Substitutions in a nanobody against a bacterial DUF3471 domain

The target is a bacterial protein containing a DUF3471 domain, and the sequence used here may be only that domain. Its site spans neighbouring strands, the adjoining loops and a short helical turn, mixing aromatic and acidic side chains with exposed backbone.

Target sequence: LPTYAGTYDSAYWGPATISATESGLILTIGPARREYPLRHWEGDTFAFDPSGENAPPGSVSSARFADGTLTIDYFDENGLGTFTRGN

Starting nanobody: QVQLQESGGGLVQAGGSLRLSCAASGTTISDYYGGWYRQAPGKEREFVAAISISGGTLYADSVKGRFTISRDNAKNTVYLQMNSLKPEDTAVYYCAVSRGGFTKPGSSLYWGQGTQVTVSS

Folding the sequences together gives this model.
Amino acid sequence: LPTYAGTYDSAYWGPATISATESGLILTIGPARREYPLRHWEGDTFAFDPSGENAPPGSVSSARFADGTLTIDYFDENGLGTFTRGN
Amino acid sequence: QVQLQESGGGLVQAGGSLRLSCAASGTTISDYYGGWYRQAPGKEREFVAAISISGGTLYADSVKGRFTISRDNAKNTVYLQMNSLKPEDTAVYYCAVSRGGFTKPGSSLYWGQGTQVTVSS
Repeated sequence: LPTYAGTYDSAYWGPATISATESGLILTIGPARREYPLRHWEGDTFAFDPSGENAPPGSVSSARFADGTLTIDYFDENGLGTFTRGN
Repeated sequence: QVQLQESGGGLVQAGGSLRLSCAASGTTISDYYGGWYRQAPGKEREFVAAISISGGTLYADSVKGRFTISRDNAKNTVYLQMNSLKPEDTAVYYCAVSRGGFTKPGSSLYWGQGTQVTVSS
């Protein structure tokens, strides 16, 4: 199985970093480097609860890994939510 | 123009059960994630449960083991079975569907109008 851990880049949003820990995967993203624990949903799809001024209470975002990409629903306005793994 | 209609709410005593239904029209929802949220008076709307296109489920910790989300694509309907109800479950329950998961309430989602669930002690 491919490892999910690594840095995934978007020209628009900047880097998203996935860390593998004992308690699971952690997404780190944005200029404040906010950390979001990922919950497994199904297959290569995970979920997290975005927070901050632009994430109303009750927000849930998917995070889907596919062949070197990470697509994050919360950032996918106008199709810009796909991050590509760097080498 | 996706429209969602919730039903099955009502008054029930603590420990009881209700089954909520969310019937969709205006599109076939088999390609949509389904979900339920709730909002009690004076509180923020909170996530309850979600079901993926292929049936994977996700629950808030407060309802795990008591609530079950399901879908019947042939009936274009999402369900929430609520068992072992507590007074804390009293809220308006809203159905939602989304193609990309559940991100911002009121933005790339479709919402129902809500159904009241009241759990008396």

All structures and outcomes here are computed, with each change judged from a predicted interface rather than a measurement. Numbering runs sequentially along each chain and follows no antibody scheme.

At the start, the binder's Y33 in CDR1 and A50, S52 and L58 in CDR2 surround target W41, while CDR2 also hydrogen-bonds to target E42. Framework residues meet target P57, G58 and V60. CDR3 runs along target S59 to S62 and reaches Y74 and E77. Each step modifies the current lead, initially this design, and is compared with it.

Step 1. The G100R, G101F and F102N variant, altered in CDR3, likely engages the target more strongly. G100 offered only a backbone hydrogen bond to target S62, whereas R100 lies against target D73 and D76, forming a salt bridge and a hydrogen bond with D76. F101 puts a ring against target W41 and V60, where glycine hardly reached the surface, and its backbone bonds to target S61, S62 and D73. N102 gives up a backbone pairing with target V60 to rest against D73 and Y74. Elsewhere, binder Y33 gains a hydrogen bond to target R64, while Y37 and E44 lose their contacts. The credit cannot be divided, and all three substitutions carry forward.

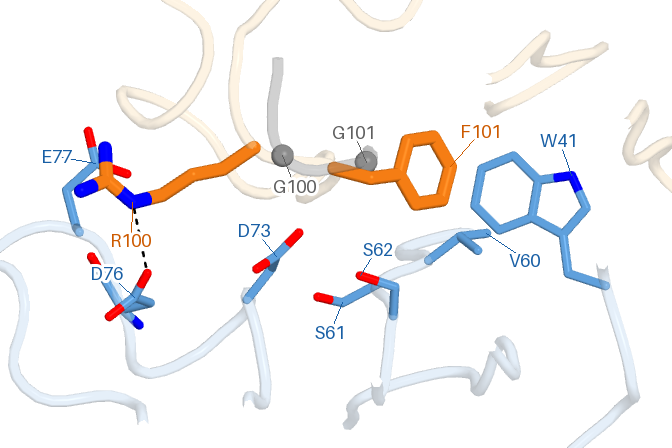
G101F and G100R near target W41, V60, D73 and D76, with old side chains in gray, new ones in orange and target residues in blue. The close-ups each come from a single predicted structure, whose polar contacts are dashed; a bond that most other predictions lack is treated as absent in the text.

Step 2. The G56Q and T57Q substitutions in CDR2, with G106E in CDR3, sharply reduce predicted affinity, and no reliable complex emerges. In the lead, G56 bonds through its backbone to target W41 and E42, T57 only grazes W41, and G106 makes no lasting contact. Crowding at position 56 is plausible but not isolated. The lead stands.

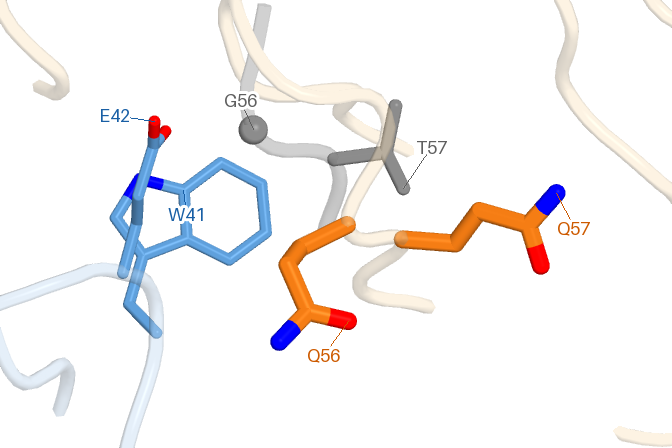
G56Q and T57Q beside target W41 and E42.

Step 3. S98G, in CDR3, is expected to strengthen the complex greatly. Neither residue holds a contact with the target, so the effect appears indirect. Binder R100 now reaches target E77, N102 hydrogen-bonds to it, and Y37 regains its bond to the backbone of target G58, although F101 stops leaning on target S62. Glycine may let the loop settle into a better shape. This variant becomes the current lead.

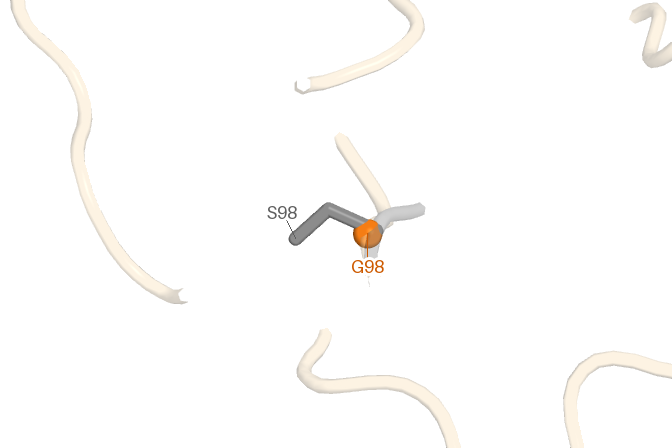
S98G, with no target residue close enough to be drawn.

Step 4. The binder takes S107G in CDR3, and the predicted outcome is a decline in binding. Serine and glycine both merely brush target E77, so the contacts do not explain it. The lead keeps S107.

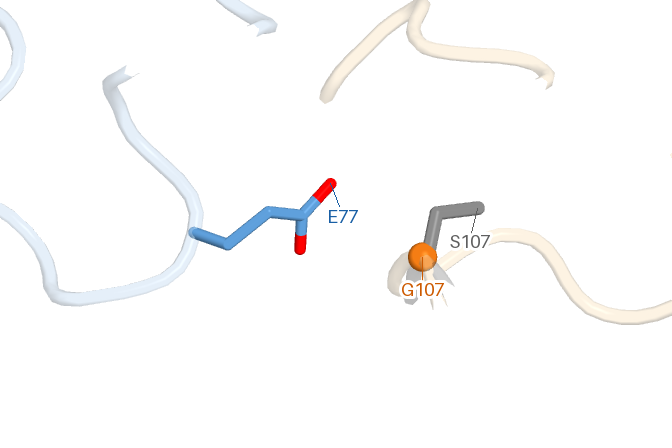
S107G near target E77.

Step 5. Swapped into the current lead, K104N impairs predicted binding. Asparagine preserves this CDR3 position's contact with target Y74 and adds a hydrogen bond to the backbone of target N54. Losing a positive charge near an acidic surface may outweigh that gain, although K104 has no salt bridge in this lead. Lysine stays.

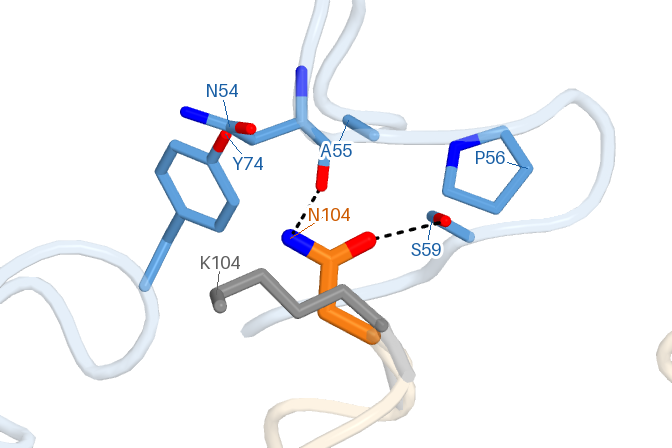
K104N among target N54, P56, S59 and Y74.

Step 6. With Y33D, A50D and T103Y, engagement likely fades drastically, leaving no dependable binding arrangement. In the lead, Y33 and A50 touch target W41, and T103 hydrogen-bonds to the backbone of target V60. Carboxylates would suit the tryptophan's surroundings poorly, and tyrosine is far bulkier than threonine, but the blame cannot be apportioned. None is kept.

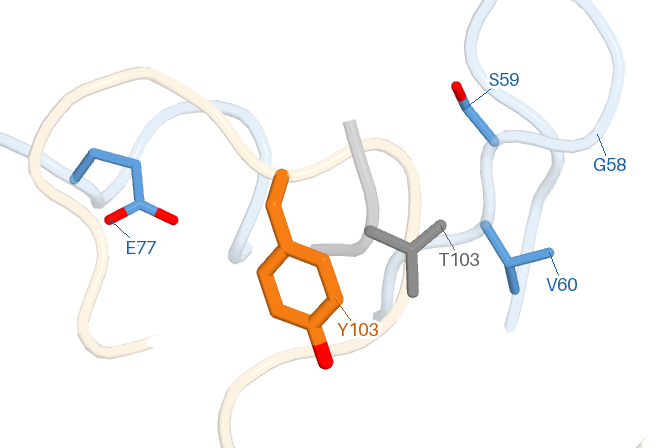
T103Y, laid onto the lead's pose, near target G58, S59, V60 and E77.

Step 7. The S52A substitution in CDR2 enhances modelled affinity. Alanine still rests against target W41 and E42 but lacks serine's hydrogen bond to E42. Instead, the backbone of binder I53, S54 and G55 bonds to that glutamate. Removing the hydroxyl seems to let the turn cradle the carboxylate, while a methyl group suits the tryptophan. A52 joins the current lead.

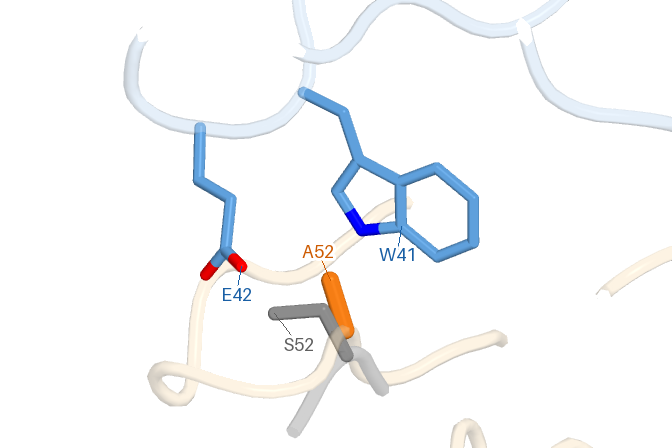
S52A beside target W41 and E42.

Step 8. Together, L58N, F101L and N102Q are expected to weaken the complex severely, and the binder cannot be placed with confidence. L58 and F101 both cover target W41 in the lead, and N102 hydrogen-bonds to target E77. A polar residue at 58 and a smaller one at 101 may strip away that cover, though neither is tested alone. The lead is unchanged.

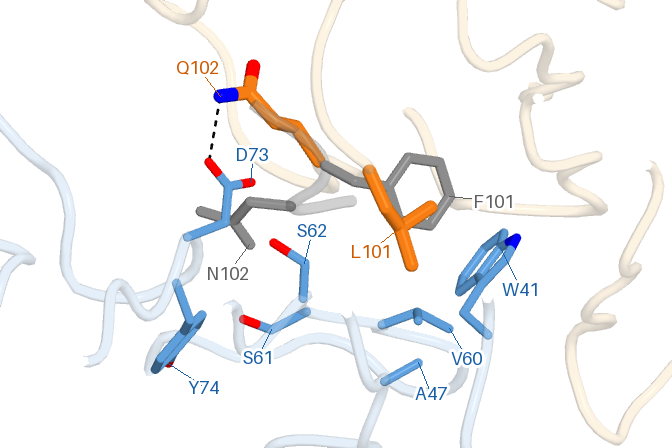
F101L and N102Q near target W41, V60, D73 and Y74.

Step 9. N102F restores the starting residue, and the predicted outcome is a steep decline. The ring touches target P50 and S61 as well as D73 and Y74, but cannot make asparagine's hydrogen bond to target E77. Binder S108 also loses its backbone bond to E77, and K104 leaves target Y74. A compact polar residue appears to fit better, so N102 remains.

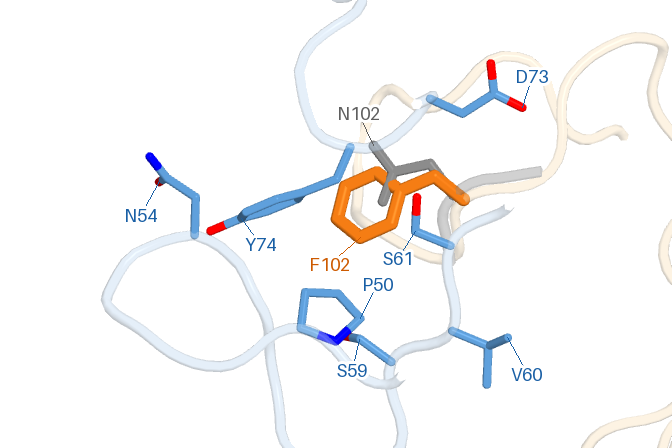
N102F among target P50, S61, D73 and Y74.

Step 10. Introduced into the current lead, A52L, G56R and R100Y badly impair predicted binding, with no trustworthy pose. Positions 52 and 56 sit close to target W41 and E42, where large side chains may not fit, and tyrosine cannot reproduce the R100 salt bridge to target D76. Any of these could be responsible, and all are dropped.

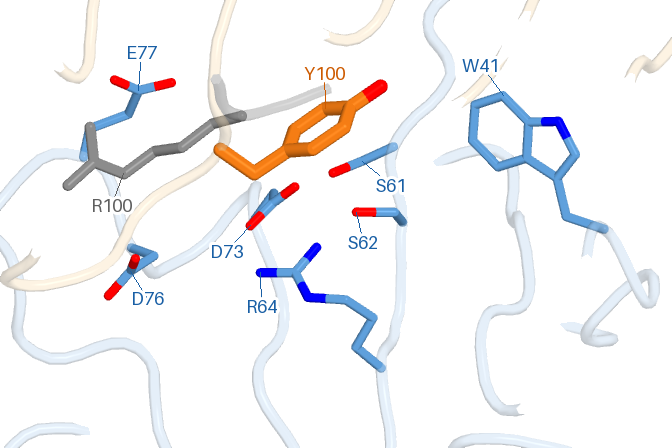
R100Y, laid onto the lead's pose, near target R64, D73, D76 and E77.

Step 11. The S108D variant's engagement likely falls a long way. This CDR3 serine hydrogen-bonds to target E77 through both backbone and side chain, whereas aspartate holds no contact. Binder K104 picks up a salt bridge to E77, but R100 leaves that residue and Y37 leaves target G58. The lost serine bonds probably matter, perhaps compounded by charge repulsion. S108 is retained.

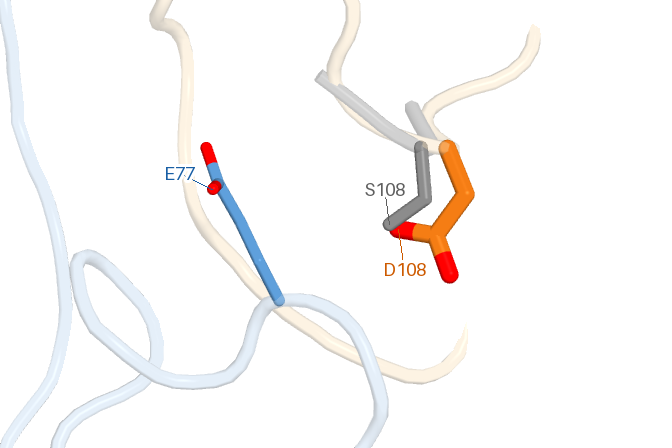
S108D beside target E77.

Step 12. The R100N substitution greatly reduces predicted affinity. Asparagine touches only target D73, forfeiting the salt bridge and hydrogen bond to D76 and the contact with E77. Binder Y33 and Y37 also lose hydrogen bonds. This single change suggests that the acidic patch needs arginine's reach and charge, and R100 stays.

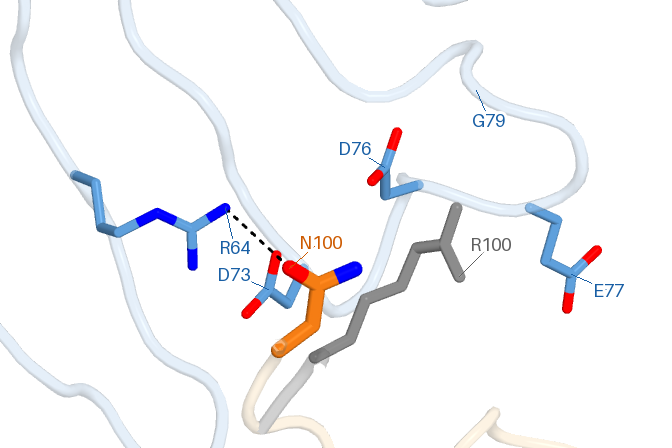
R100N near target D73, D76 and E77.

Step 13. T103I is expected to weaken the complex substantially. Isoleucine maintains the backbone pairing with target V60 and adds a backbone bond to target S59, but lacks the hydroxyl that bonds to the V60 backbone. Binder Y37 also detaches from target G58. This exposed backbone seems to favor a small polar partner, so the lead keeps threonine.

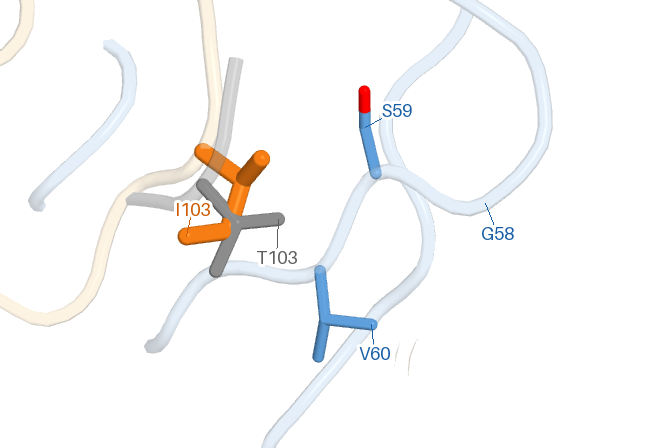
T103I alongside target G58, S59 and V60.

Step 14. The binder receives Y33F, I51G and G56A, and predicted binding declines sharply. F33 still meets target W41 but has no hydroxyl for target R64. Position 51 only skims W41 either way, though glycine could loosen the base of CDR2. A56 retains the backbone bond to W41 but not to target E42, and binder I53 loses its E42 bond too. No single cause stands out, and the set is discarded.

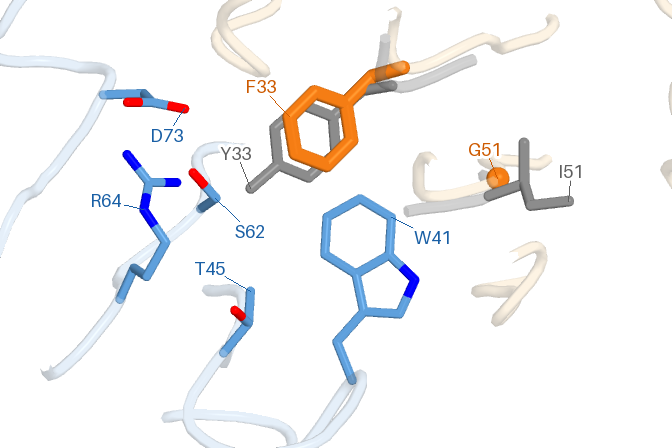
Y33F and I51G near target W41 and R64.

Step 15. Placed alone in the current lead, Y33V strongly impairs modelled binding. Valine still touches target W41 but, like phenylalanine, cannot hydrogen-bond to target R64. The backbone bonds from binder I53 and S54 to target E42 also disappear. Tyrosine probably serves both to reach R64 and to brace CDR2, and it stays.

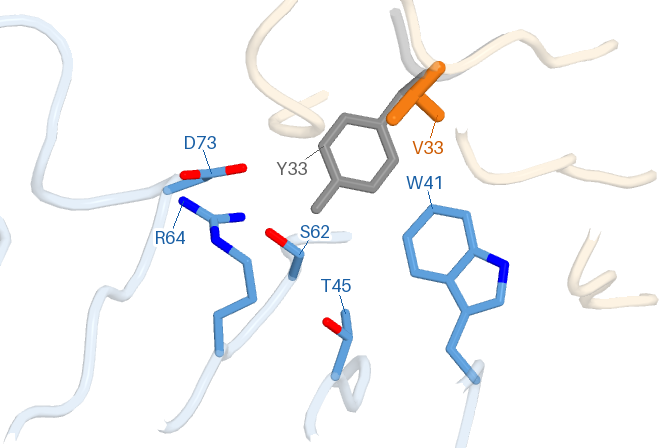
Y33V near target W41, T45 and R64.

Step 16. With F101Y, N102G and S107T, engagement likely drops steeply, and no credible complex forms. Tyrosine adds a hydroxyl where F101 nestles against target W41 and V60, and glycine removes the amide that bonds to target E77. S107 has only a marginal contact to lose. The effects cannot be separated, and the lead holds.

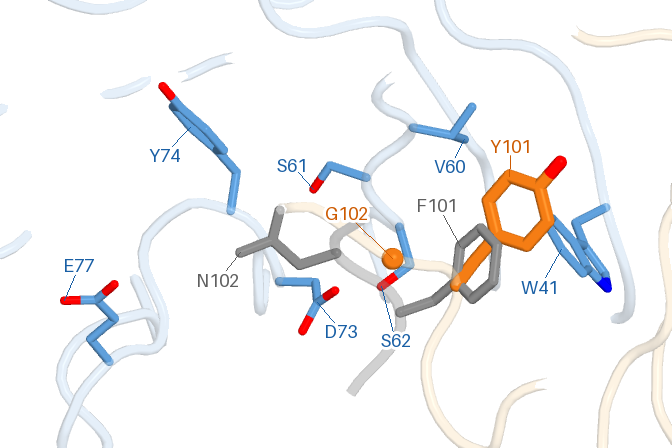
F101Y and N102G near target W41, V60, Y74 and E77.

Step 17. The CDR2 substitutions G55S, G56D and L58T cut predicted affinity heavily, leaving the binder's position unresolved. Both glycines bond through their backbone to target E42 in the lead, and L58 lies against target W41. Side chains could strain this turn, aspartate could repel E42, and threonine offers less nonpolar surface. None carries forward.

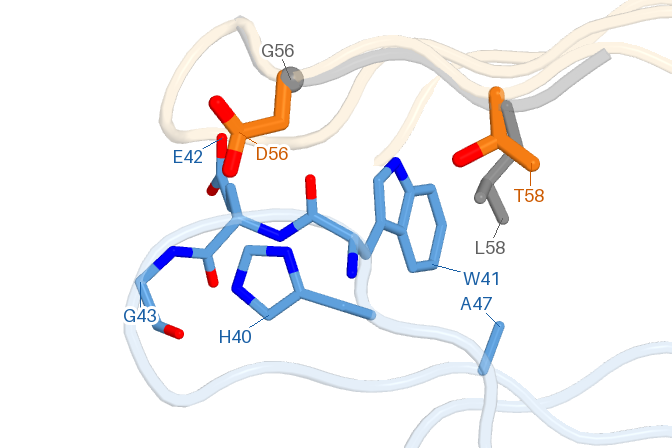
L58T and G56D, laid onto the lead's pose, near target W41, E42 and A47.

Step 18. S108V is expected to weaken the complex greatly. Like aspartate, valine loses serine's hydrogen bonds to target E77, and a new salt bridge from binder K104 to E77 again fails to compensate. Since valine is uncharged, repulsion cannot be the whole explanation at this position, which points to serine's small size and hydroxyl. The lead keeps S108.

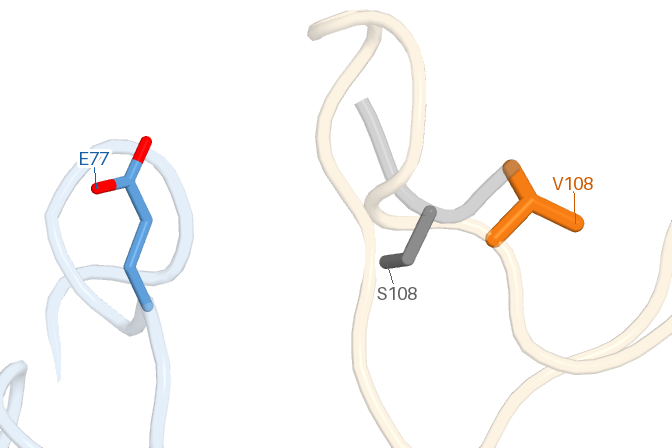
S108V beside target E77.

The best design overall is the lead from step 7, carrying S52A, S98G, G100R, G101F and F102N. It has a confidently modelled interface and is predicted to bind far better than the starting nanobody.

Final sequence: QVQLQESGGGLVQAGGSLRLSCAASGTTISDYYGGWYRQAPGKEREFVAAIAISGGTLYADSVKGRFTISRDNAKNTVYLQMNSLKPEDTAVYYCAVGRRFNTKPGSSLYWGQGTQVTVSS

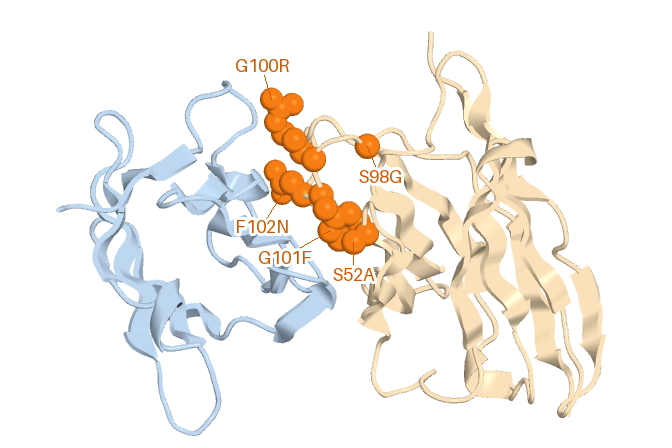
The final complex, with the target in pale blue, the binder in pale orange and side chains that differ from the start as orange spheres.

The predictions favor a binder that covers target W41 with aromatic and nonpolar side chains, here Y33, A50, A52, L58 and F101, with the Y33 hydroxyl reaching target R64. They favor holding target E42 with the CDR2 backbone, helped by alanine at 52. The glycines at 55 and 56 look worth keeping, although they, like A50, L58 and F101, are only ever replaced in combinations.

In CDR3, the predictions favor glycine at 98, backbone pairing with target V60 and S62, and the threonine hydroxyl at 103. The target's acidic patch calls for arginine at 100 against D76, with asparagine at 102 and serine at 108 bonding to E77. Lysine at 104 and serine at 107 are also preferred, for less clear reasons. Avoid removing those positive charges, adding an acid beside target E77, or replacing the polar residues at 102, 103 and 108 with hydrophobic ones, and treat bulk or charge around target W41 and E42 as a risk.